# Side-chain swaps in a minibinder against a DUF6314 protein

The target was the DUF6314 domain-containing protein from Chishuiella changwenlii.

Target sequence: MYTNKPILSFLLGDWTIYREIYSDELLSGQAEGYVTFEESESNSLSYTEKGETYFFDIKKLIPFQKKFLYEFSLDTLTVYFADGVDNGKIYQHYALEDFQNKKVESSEKHFCGNDIYQSYYVIKSDEEFFMKTIINGPKKNFIIDTLFEKVI

Starting binder: DRYALYKGIRRVLEEEVPEEVERALAEAARRGEAVFVKEASLEVEGVRYTLRPFADVQDGRRFVLVEARDVKTGEVLPKVALIIPPKKN

Backbone model:
């Protein structure tokens, strides 16, 4: 039996993030930031991410922000871009049953130009999860590891 | 793992050398260059590290870069960057 309420309730609220960016397997940047999941329409969460990344090669702290829409159905989670040039397009798609297995891979790959995006969630506890994004492109490959920790 | 190292470093900066961090950040802002905080130590998952934190300010954004060196092997790890929020007054 599949249900979306535990996952929606788990995500809802405020999180701190710690992020590492690997370019062709070398750590190229590290970030800290803040993420908010807010209730939107029925069975949806607005995701807002803000923070700063330190890029080791240029020795600069660069601010970032990003928005997504998490839409829950009976048995799936679909993540849409909610800003930028891809606004409204599907970014990732998951089966909610797989969240009970503590590691969840998107059932579809996102294609952006010549780049292929794959995402994974790893649930660590009631207050902690990882999100890994693998980006394969013709010029460079990136891995983005983000730790989310719940703000009480 | 790297998350355990990150968490340990943040705890050291917040709990063991918080005054030194704030002093070094204020000096970094005045000088326009990175300022050494204070040498510290940390043990994570059985490994001892010497920590060398450097405070810096760029465009009003406050952060500390921490160099961790494994005491036993001498290996210097990739730096860990920690954002330091402004103090409320």
């Amino acid at each position: 039996m599949y249900t979306n309420k535990p996952i929606l309730s788990f995500l809802l609220g405020d999180w701190t993030i710690y992020r590492e960016i690997y370019s062709d397997e070398l750590l190229s940047g590290q970030a800290e930031g803040y993420v908010t999941f807010e209730e939107s329409e029925s069975n949806s969460l607005s995701y807002t991410e803000k923070g700063e990344t330190y890029f080791f090669d240029i020795k600069k702290l660069i601010p970032f922000q990003k928005k997504f829409l998490y839409e829950f159905s009976l048995d799936t989670l679909t993540v849409y871009f909610a800003d930028g040039v891809d606004n409204g397009k599907i970014y990732q798609h998951y089966a909610l049953e797989d969240f009970q297995n503590k590691k969840v891979e998107s059932s579809e790959k996102h294609f952006c130009g010549n780049d292929i995006y794959q995402s994974y969630y790893v649930i660590k506890s009631d207050e902690e999860f990882f999100m890994k994004t693998i980006i394969n492109g013709p010029k460079k490959n990136f891995i983005i590891d983000t730790l989310f920790e719940k703000v009480i | 793992d790297r998350y355990a190292l990150y968490k340990g470093i943040r705890r050291v900066l917040e709990e063991e050398v918080p005054e030194e961090v704030e002093r070094a950040l204020a000096e970094a802002a005045r000088r326009g260059e990175a300022v050494f905080v204070k040498e510290a130590s940390l043990e994570v998952e059985g490994v001892r590290y010497t920590l060398r934190p450097f405070a810096d300010v760029q465009d009003g954004r406050r952060f500390v870069l921490v160099e961790a060196r494994d005491v036993k092997t001498g290996e210097v790890l990739p730096k860990v960057a920690l954002i330091i929020p402004p103090k409320k007054n």

Every structure and every effect on binding described here was computed, not measured.

## Trial 1: R2→H, Y6→L, A81→Y

The starting binder served as the reference, the best design so far. Its loop residue R2 formed a salt bridge with target E20, helical Y6 contacted target Y18 and E32, and strand residue A81 touched target Y54. Computed binding went down sharply. Y81 made broader contact, but H2 exchanged the salt bridge for hydrogen bonding and L6 lost hold of target E32. Those losses may have outweighed the added packing.

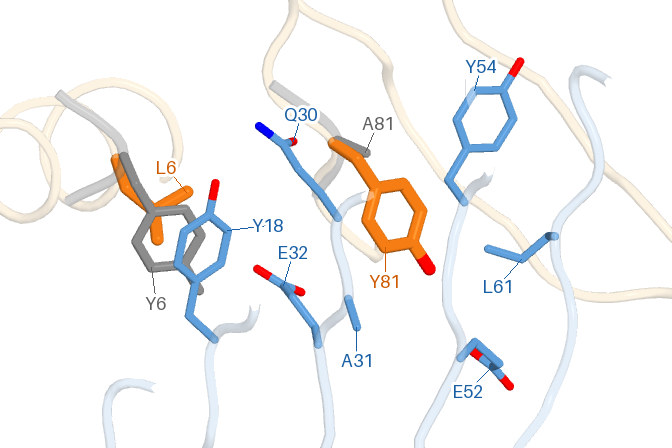
A81→Y and Y6→L near target Y18, E32 and Y54, with old side chains gray, new ones orange and target residues blue. In every panel, a dashed line is a polar contact in that particular model; the text follows the consensus of the predictions, so the two can differ.

## Trial 2: A24→S, A81→L

Binder A24, in the helix, had no lasting target contact, while A81 touched target Y54 and hydrogen-bonded through its backbone to target Q30. Computed binding went up, and this design became the reference. S24 stayed out of contact, whereas L81 added packing against target Q30, A31 and L61. Leucine probably covered this largely nonpolar patch better than alanine, although the swaps were not tested separately.

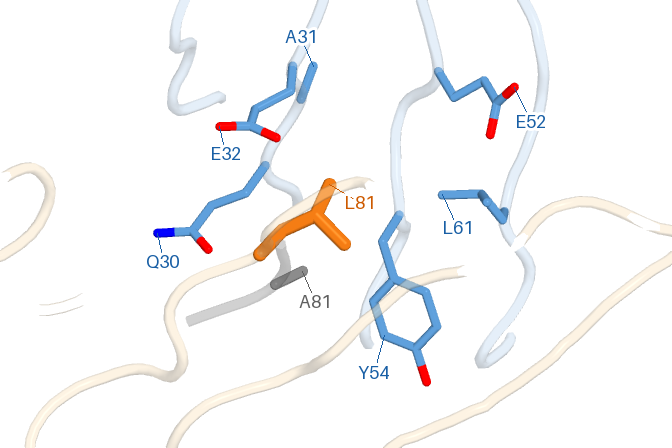
A81→L beside target Q30, A31, Y54 and L61.

## Trial 3: R2→A, R61→K, L65→V

Binder R2 paired with target E20. On a binder strand, R61 contacted target E52, L61 and P63, and L65 rested on target Y54. The set was predicted to be damaging. V65 kept its contact, but A2 made none. K61 retained a salt bridge to target E52 while losing target P63 and a hydrogen bond to the target L61 backbone. Shorter reach at either arginine position could account for the decline.

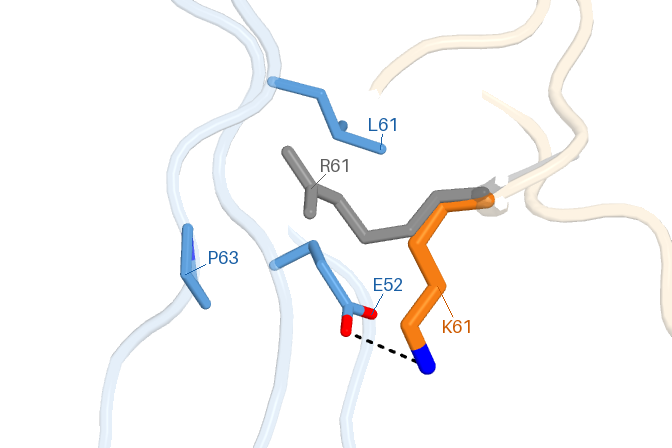
R61→K beside target E52, L61 and P63.

## Trial 4: P53→L, L77→Q, I84→P

Binder P53 and L77 lay in strands and I84 in a loop, none in sustained contact with the target. The swaps were predicted to be advantageous and were carried forward. The new residues made no lasting contact either, leaving the gain unexplained. An indirect effect was plausible, since proline restricts backbone shape and the binder's last strand now sat differently, with L82 hydrogen-bonded through its backbone to target E32.

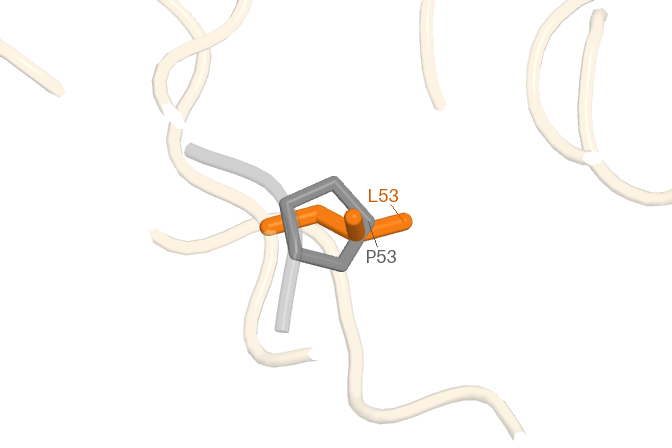
P53→L, with no target residue close enough to be drawn.

## Trial 5: R2→Q, L82→M

Binder R2 now lay near the like-charged target K132, and L82 packed against target E32, E52 and L61. The pair was predicted to be tolerated, with little change, so the reference stayed. Q2 hydrogen-bonded to target D145, and M82 kept the other contacts but lost target E52. Relief of charge repulsion may have offset the lost packing, or neither mattered much.

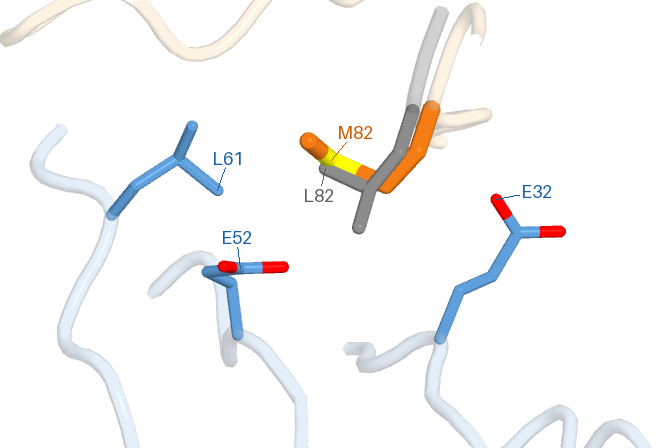
L82→M beside target E32, E52 and L61.

## Trial 6: Y6→R, K7→L, R61→S

Binder Y6 contacted target Y18 and E32, while K7 and R61 formed salt bridges with target E128 and E52, respectively. Computed binding went down steeply. The variant could not be placed reliably on the target, so its contacts were unknown. Removing an aromatic ring and ion pairs together probably left too little to anchor it.

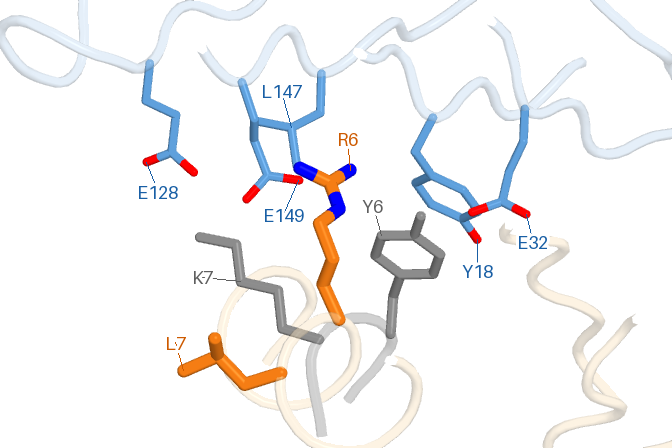
Y6→R and K7→L laid onto the reference pose, near target Y18, E32 and E128.

## Trial 7: E14→A, R61→Q, L81→F

Binder E14, in the helix, had no persistent target contact, R61 was paired with target E52, and L81 by now only grazed target E32. Computed binding went up, making this the new reference. A14 remained out of contact, F81 still only grazed the target, and Q61 packed against target E52 and L61 without a salt bridge. These contacts offered no clear reason for the gain.

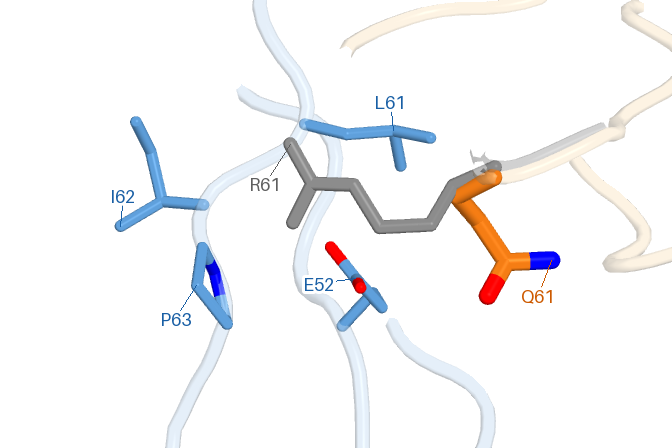
R61→Q beside target E52, L61 and P63.

## Trial 8: K7→Y, R10→F

On the binder helix, K7 formed a salt bridge with target E128, as R10 did with target E149. The swaps were predicted to be severely damaging. Y7 hydrogen-bonded to target E149, but F10 found no partner and binder Y6 stopped packing against target E32. Neutral rings were probably poor substitutes for positive charges over this acidic patch.

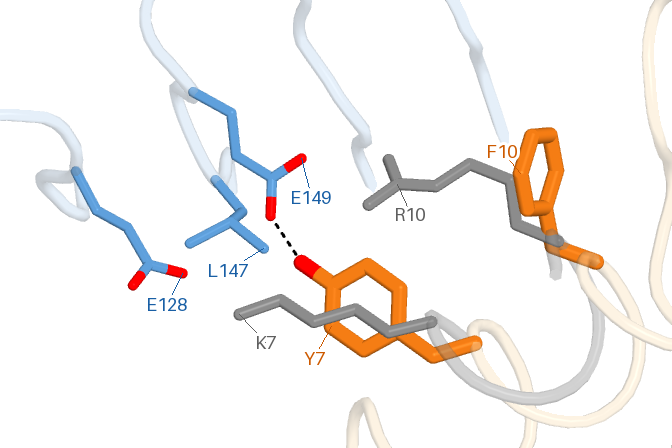
K7→Y and R10→F near target E128, L147 and E149.

## Trial 9: F63→V, P78→F

Binder F63 lay against target Y54 and L61. On the last strand, P78 touched target F56 and made a backbone hydrogen bond to target Q30. There was a large drop in computed binding. The binder shifted, V63 lost target Y54, and F78 only brushed target Y18, E20 and Q30. Shrinking one side chain while enlarging the other probably spoiled the fit.

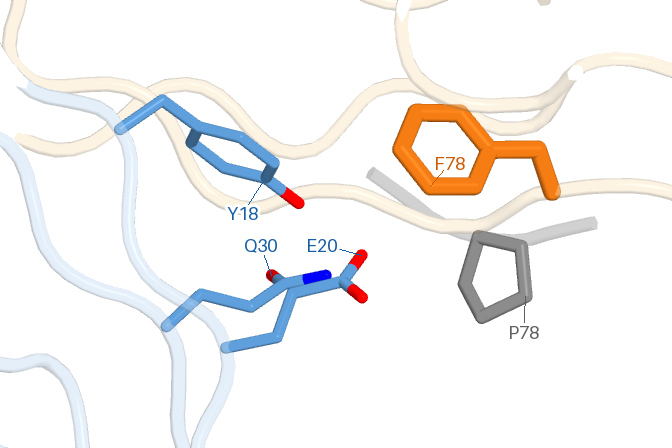
P78→F near target Y18, E20 and Q30, with the old binder laid onto the new pose.

## Trial 10: Y3→L, R10→V, F81→L

Binder Y3 packed from the helix against target Y18, F130 and L147, R10 paired with target E149, and F81 skimmed target E32. Computed binding went far down. In a shifted pose, L3 lost target F130 and V10 made no lasting contact, although L81 regained packing against target Y54 and L61. The weakened helix contacts were a plausible cause, but no swap was isolated.

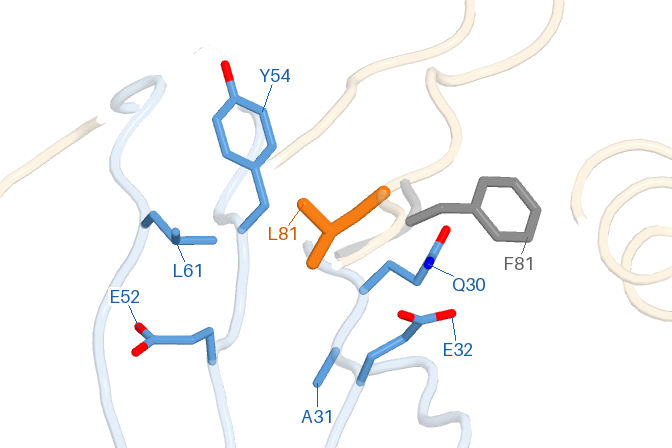
F81→L near target Q30, A31, Y54 and L61.

## Trial 11: A14→E, Q61→R

Binder A14 was out of contact, and Q61 touched target E52 and L61. Restoring the original residues was predicted to be tolerated, with no real gain, and the reference was kept. R61 recovered its salt bridge to target E52, which therefore seemed to add little. Because this variant retained F81, it pointed to L81→F as the likely source of the gain in trial 7.

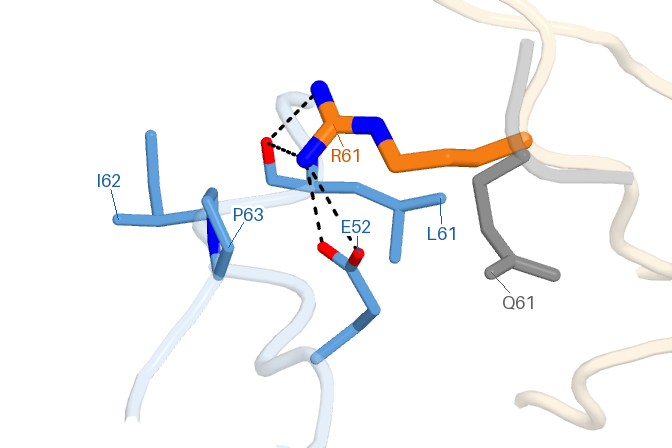
Q61→R beside target E52, L61 and P63.

## Trial 12: K7→R, V80→F

Binder K7 paired with target E128. Strand residue V80 packed against target Y54 and F56 and hydrogen-bonded through its backbone to target Q30. The prediction was that these swaps were highly damaging. R7 bridged target E128 and E149, but the binder shifted and F80 lay against target Y18 instead. With the charge preserved, the likelier problem was a ring too large for the valine's site.

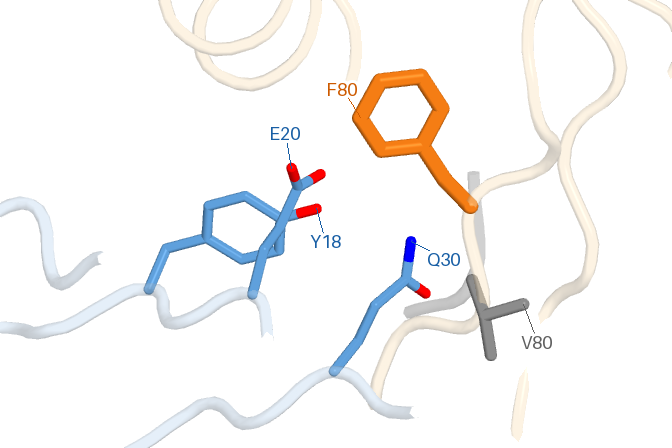
V80→F near target Y18, E20 and Q30, with the old binder laid onto the new pose.

## Trial 13: R2→F, Q61→K, L82→I

In this reference, binder R2 formed salt bridges with target E20 and D145, while Q61 and L82 both touched target E52 and L61. Computed binding went down. F2 packed widely, including against target Y18 and F130, K61 paired with target E52, and I82 lost contact with that glutamate. The new packing may not have repaid the loss of arginine's ion pairs.

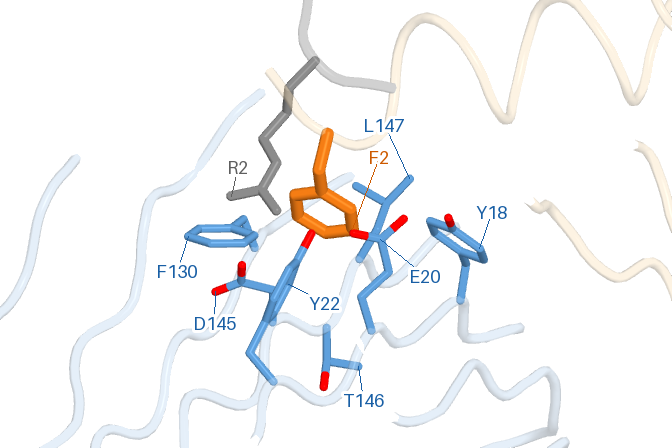
R2→F among target Y18, E20, F130 and D145.

## Trial 14: K79→V, L82→Q

On the binder's last strand, K79 formed a salt bridge with target E20, and L82 lay against target E32, E52 and L61. This combination was predicted to be very damaging. V79 made only glancing contact. Q82 hydrogen-bonded to the target E52 backbone but kept its packing only with target L61. Both the lost charge and the burial of a polar amide could have been costly.

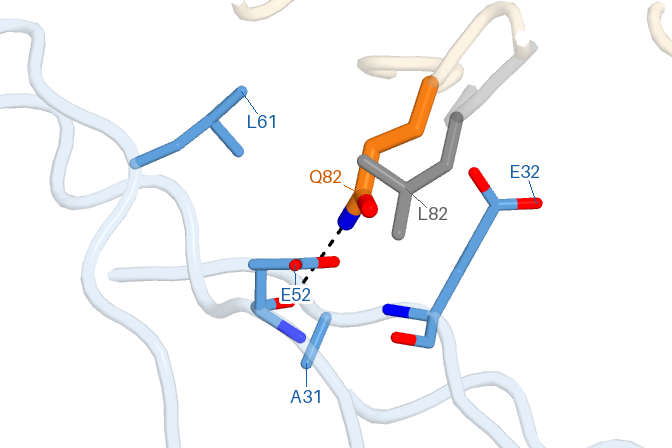
L82→Q beside target A31, E32, E52 and L61.

## Trial 15: R2→Y, K7→N

Binder R2 paired with target E20 and D145, and K7 with target E128. With both replaced, computed binding went down. Y2 hydrogen-bonded to target E20 and Y22, while the shorter N7 scarcely reached target E149. Neutral hydrogen bonding apparently did not compensate for the lost salt bridges.

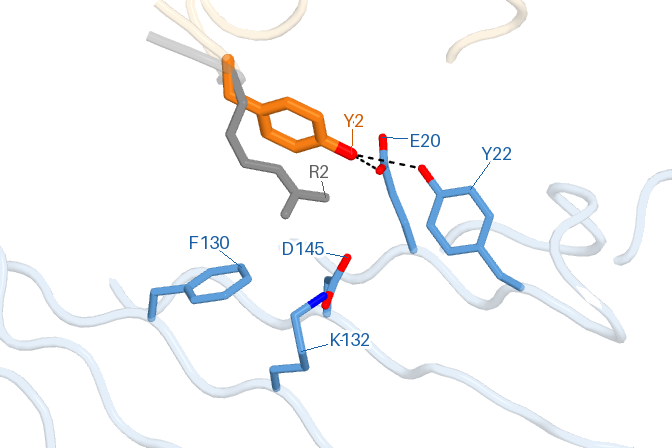
R2→Y near target E20, Y22, K132 and D145.

## Trial 16: F63→L, L82→Y

Binder F63 and L82 both touched target L61, with F63 also against target Y54 and L82 against target E32 and E52. Computed binding went down by a wide margin. Yet L63 kept its partners, and Y82 added hydrogen bonds to the target backbone at Q30, E52 and Y54. Binder Y6 lost its packing on target E32, hinting at crowding, but the contacts did not explain so large a decline.

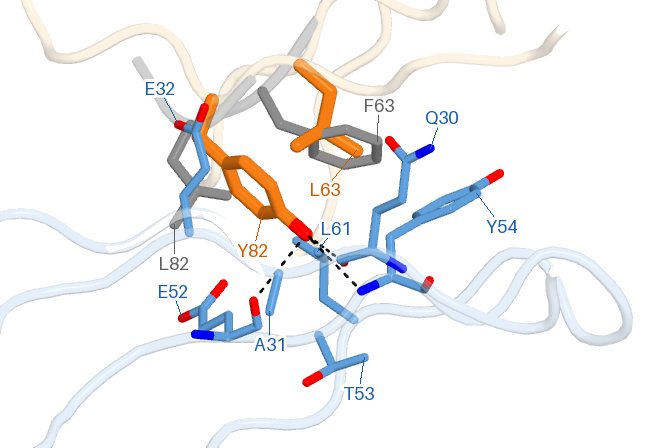
L82→Y and F63→L near target Q30, E32, E52, Y54 and L61.

## Trial 17: L65→M, P78→A, V80→S

Binder L65 grazed target F56, P78 packed against it, and V80 touched both target Y54 and F56. The swaps were predicted to be damaging. M65 reached both rings, but A78 and S80 lost target F56 despite keeping their backbone hydrogen bonds. The smaller side chains probably covered this aromatic surface less well.

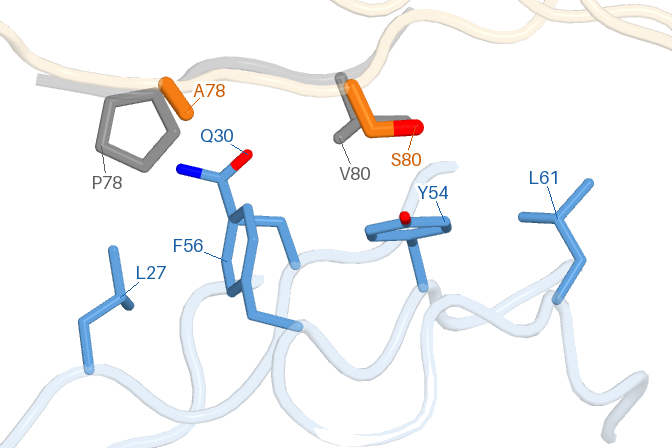
V80→S and P78→A near target Q30, Y54 and F56.

## The resulting design and what the target wants

The best design came from trial 7 and carried E14→A, A24→S, P53→L, R61→Q, L77→Q, A81→F and I84→P. Its computed binding was far above that of the start, and its interface was modelled with confidence.

Final binder: DRYALYKGIRRVLAEEVPEEVERSLAEAARRGEAVFVKEASLEVEGVRYTLRLFADVQDGQRFVLVEARDVKTGEVQPKVFLIPPPKKN

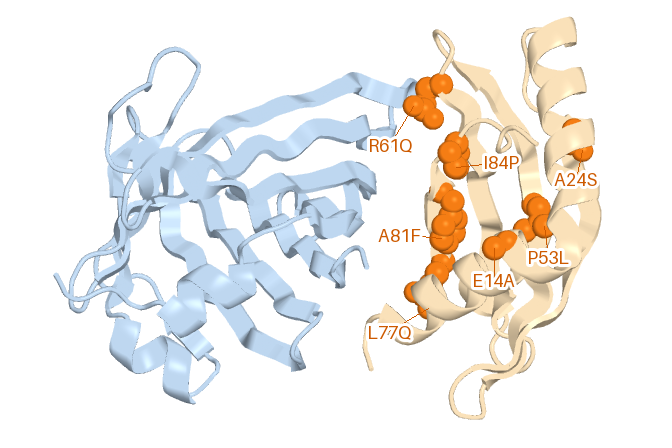
The final complex, with the target pale blue, the binder pale orange and side chains that differ from the start as orange spheres.

Most swaps were tested in groups, so preferences at single positions remained inferences. On the binder helix, the predictions favored aromatic Y3 against target Y18, F130 and L147, and Y6 against target Y18 and E32. They also favored long, positive side chains facing the acidic residues: binder K7 at target E128, R10 at target E149, K79 at target E20, and R2 at target E20 and D145. Glutamine was tolerated at binder position 2 in an earlier reference.

On the strands, the predictions favored backbone hydrogen bonds to target Q30 and E32, supported by nonpolar side chains of suitable size. Binder F63, P78 and V80 covered target Y54, F56 and L61, and position 82 accepted leucine or methionine. Binder position 61 accepted glutamine or arginine, and phenylalanine appeared preferable to leucine at position 81 despite little direct contact.

The predictions argued against neutralizing the helix's interface charges, shrinking binder Y3, Y6 or F63, and placing bulky rings or polar side chains at binder positions 80 and 82. Extra contacts alone did not make a design better.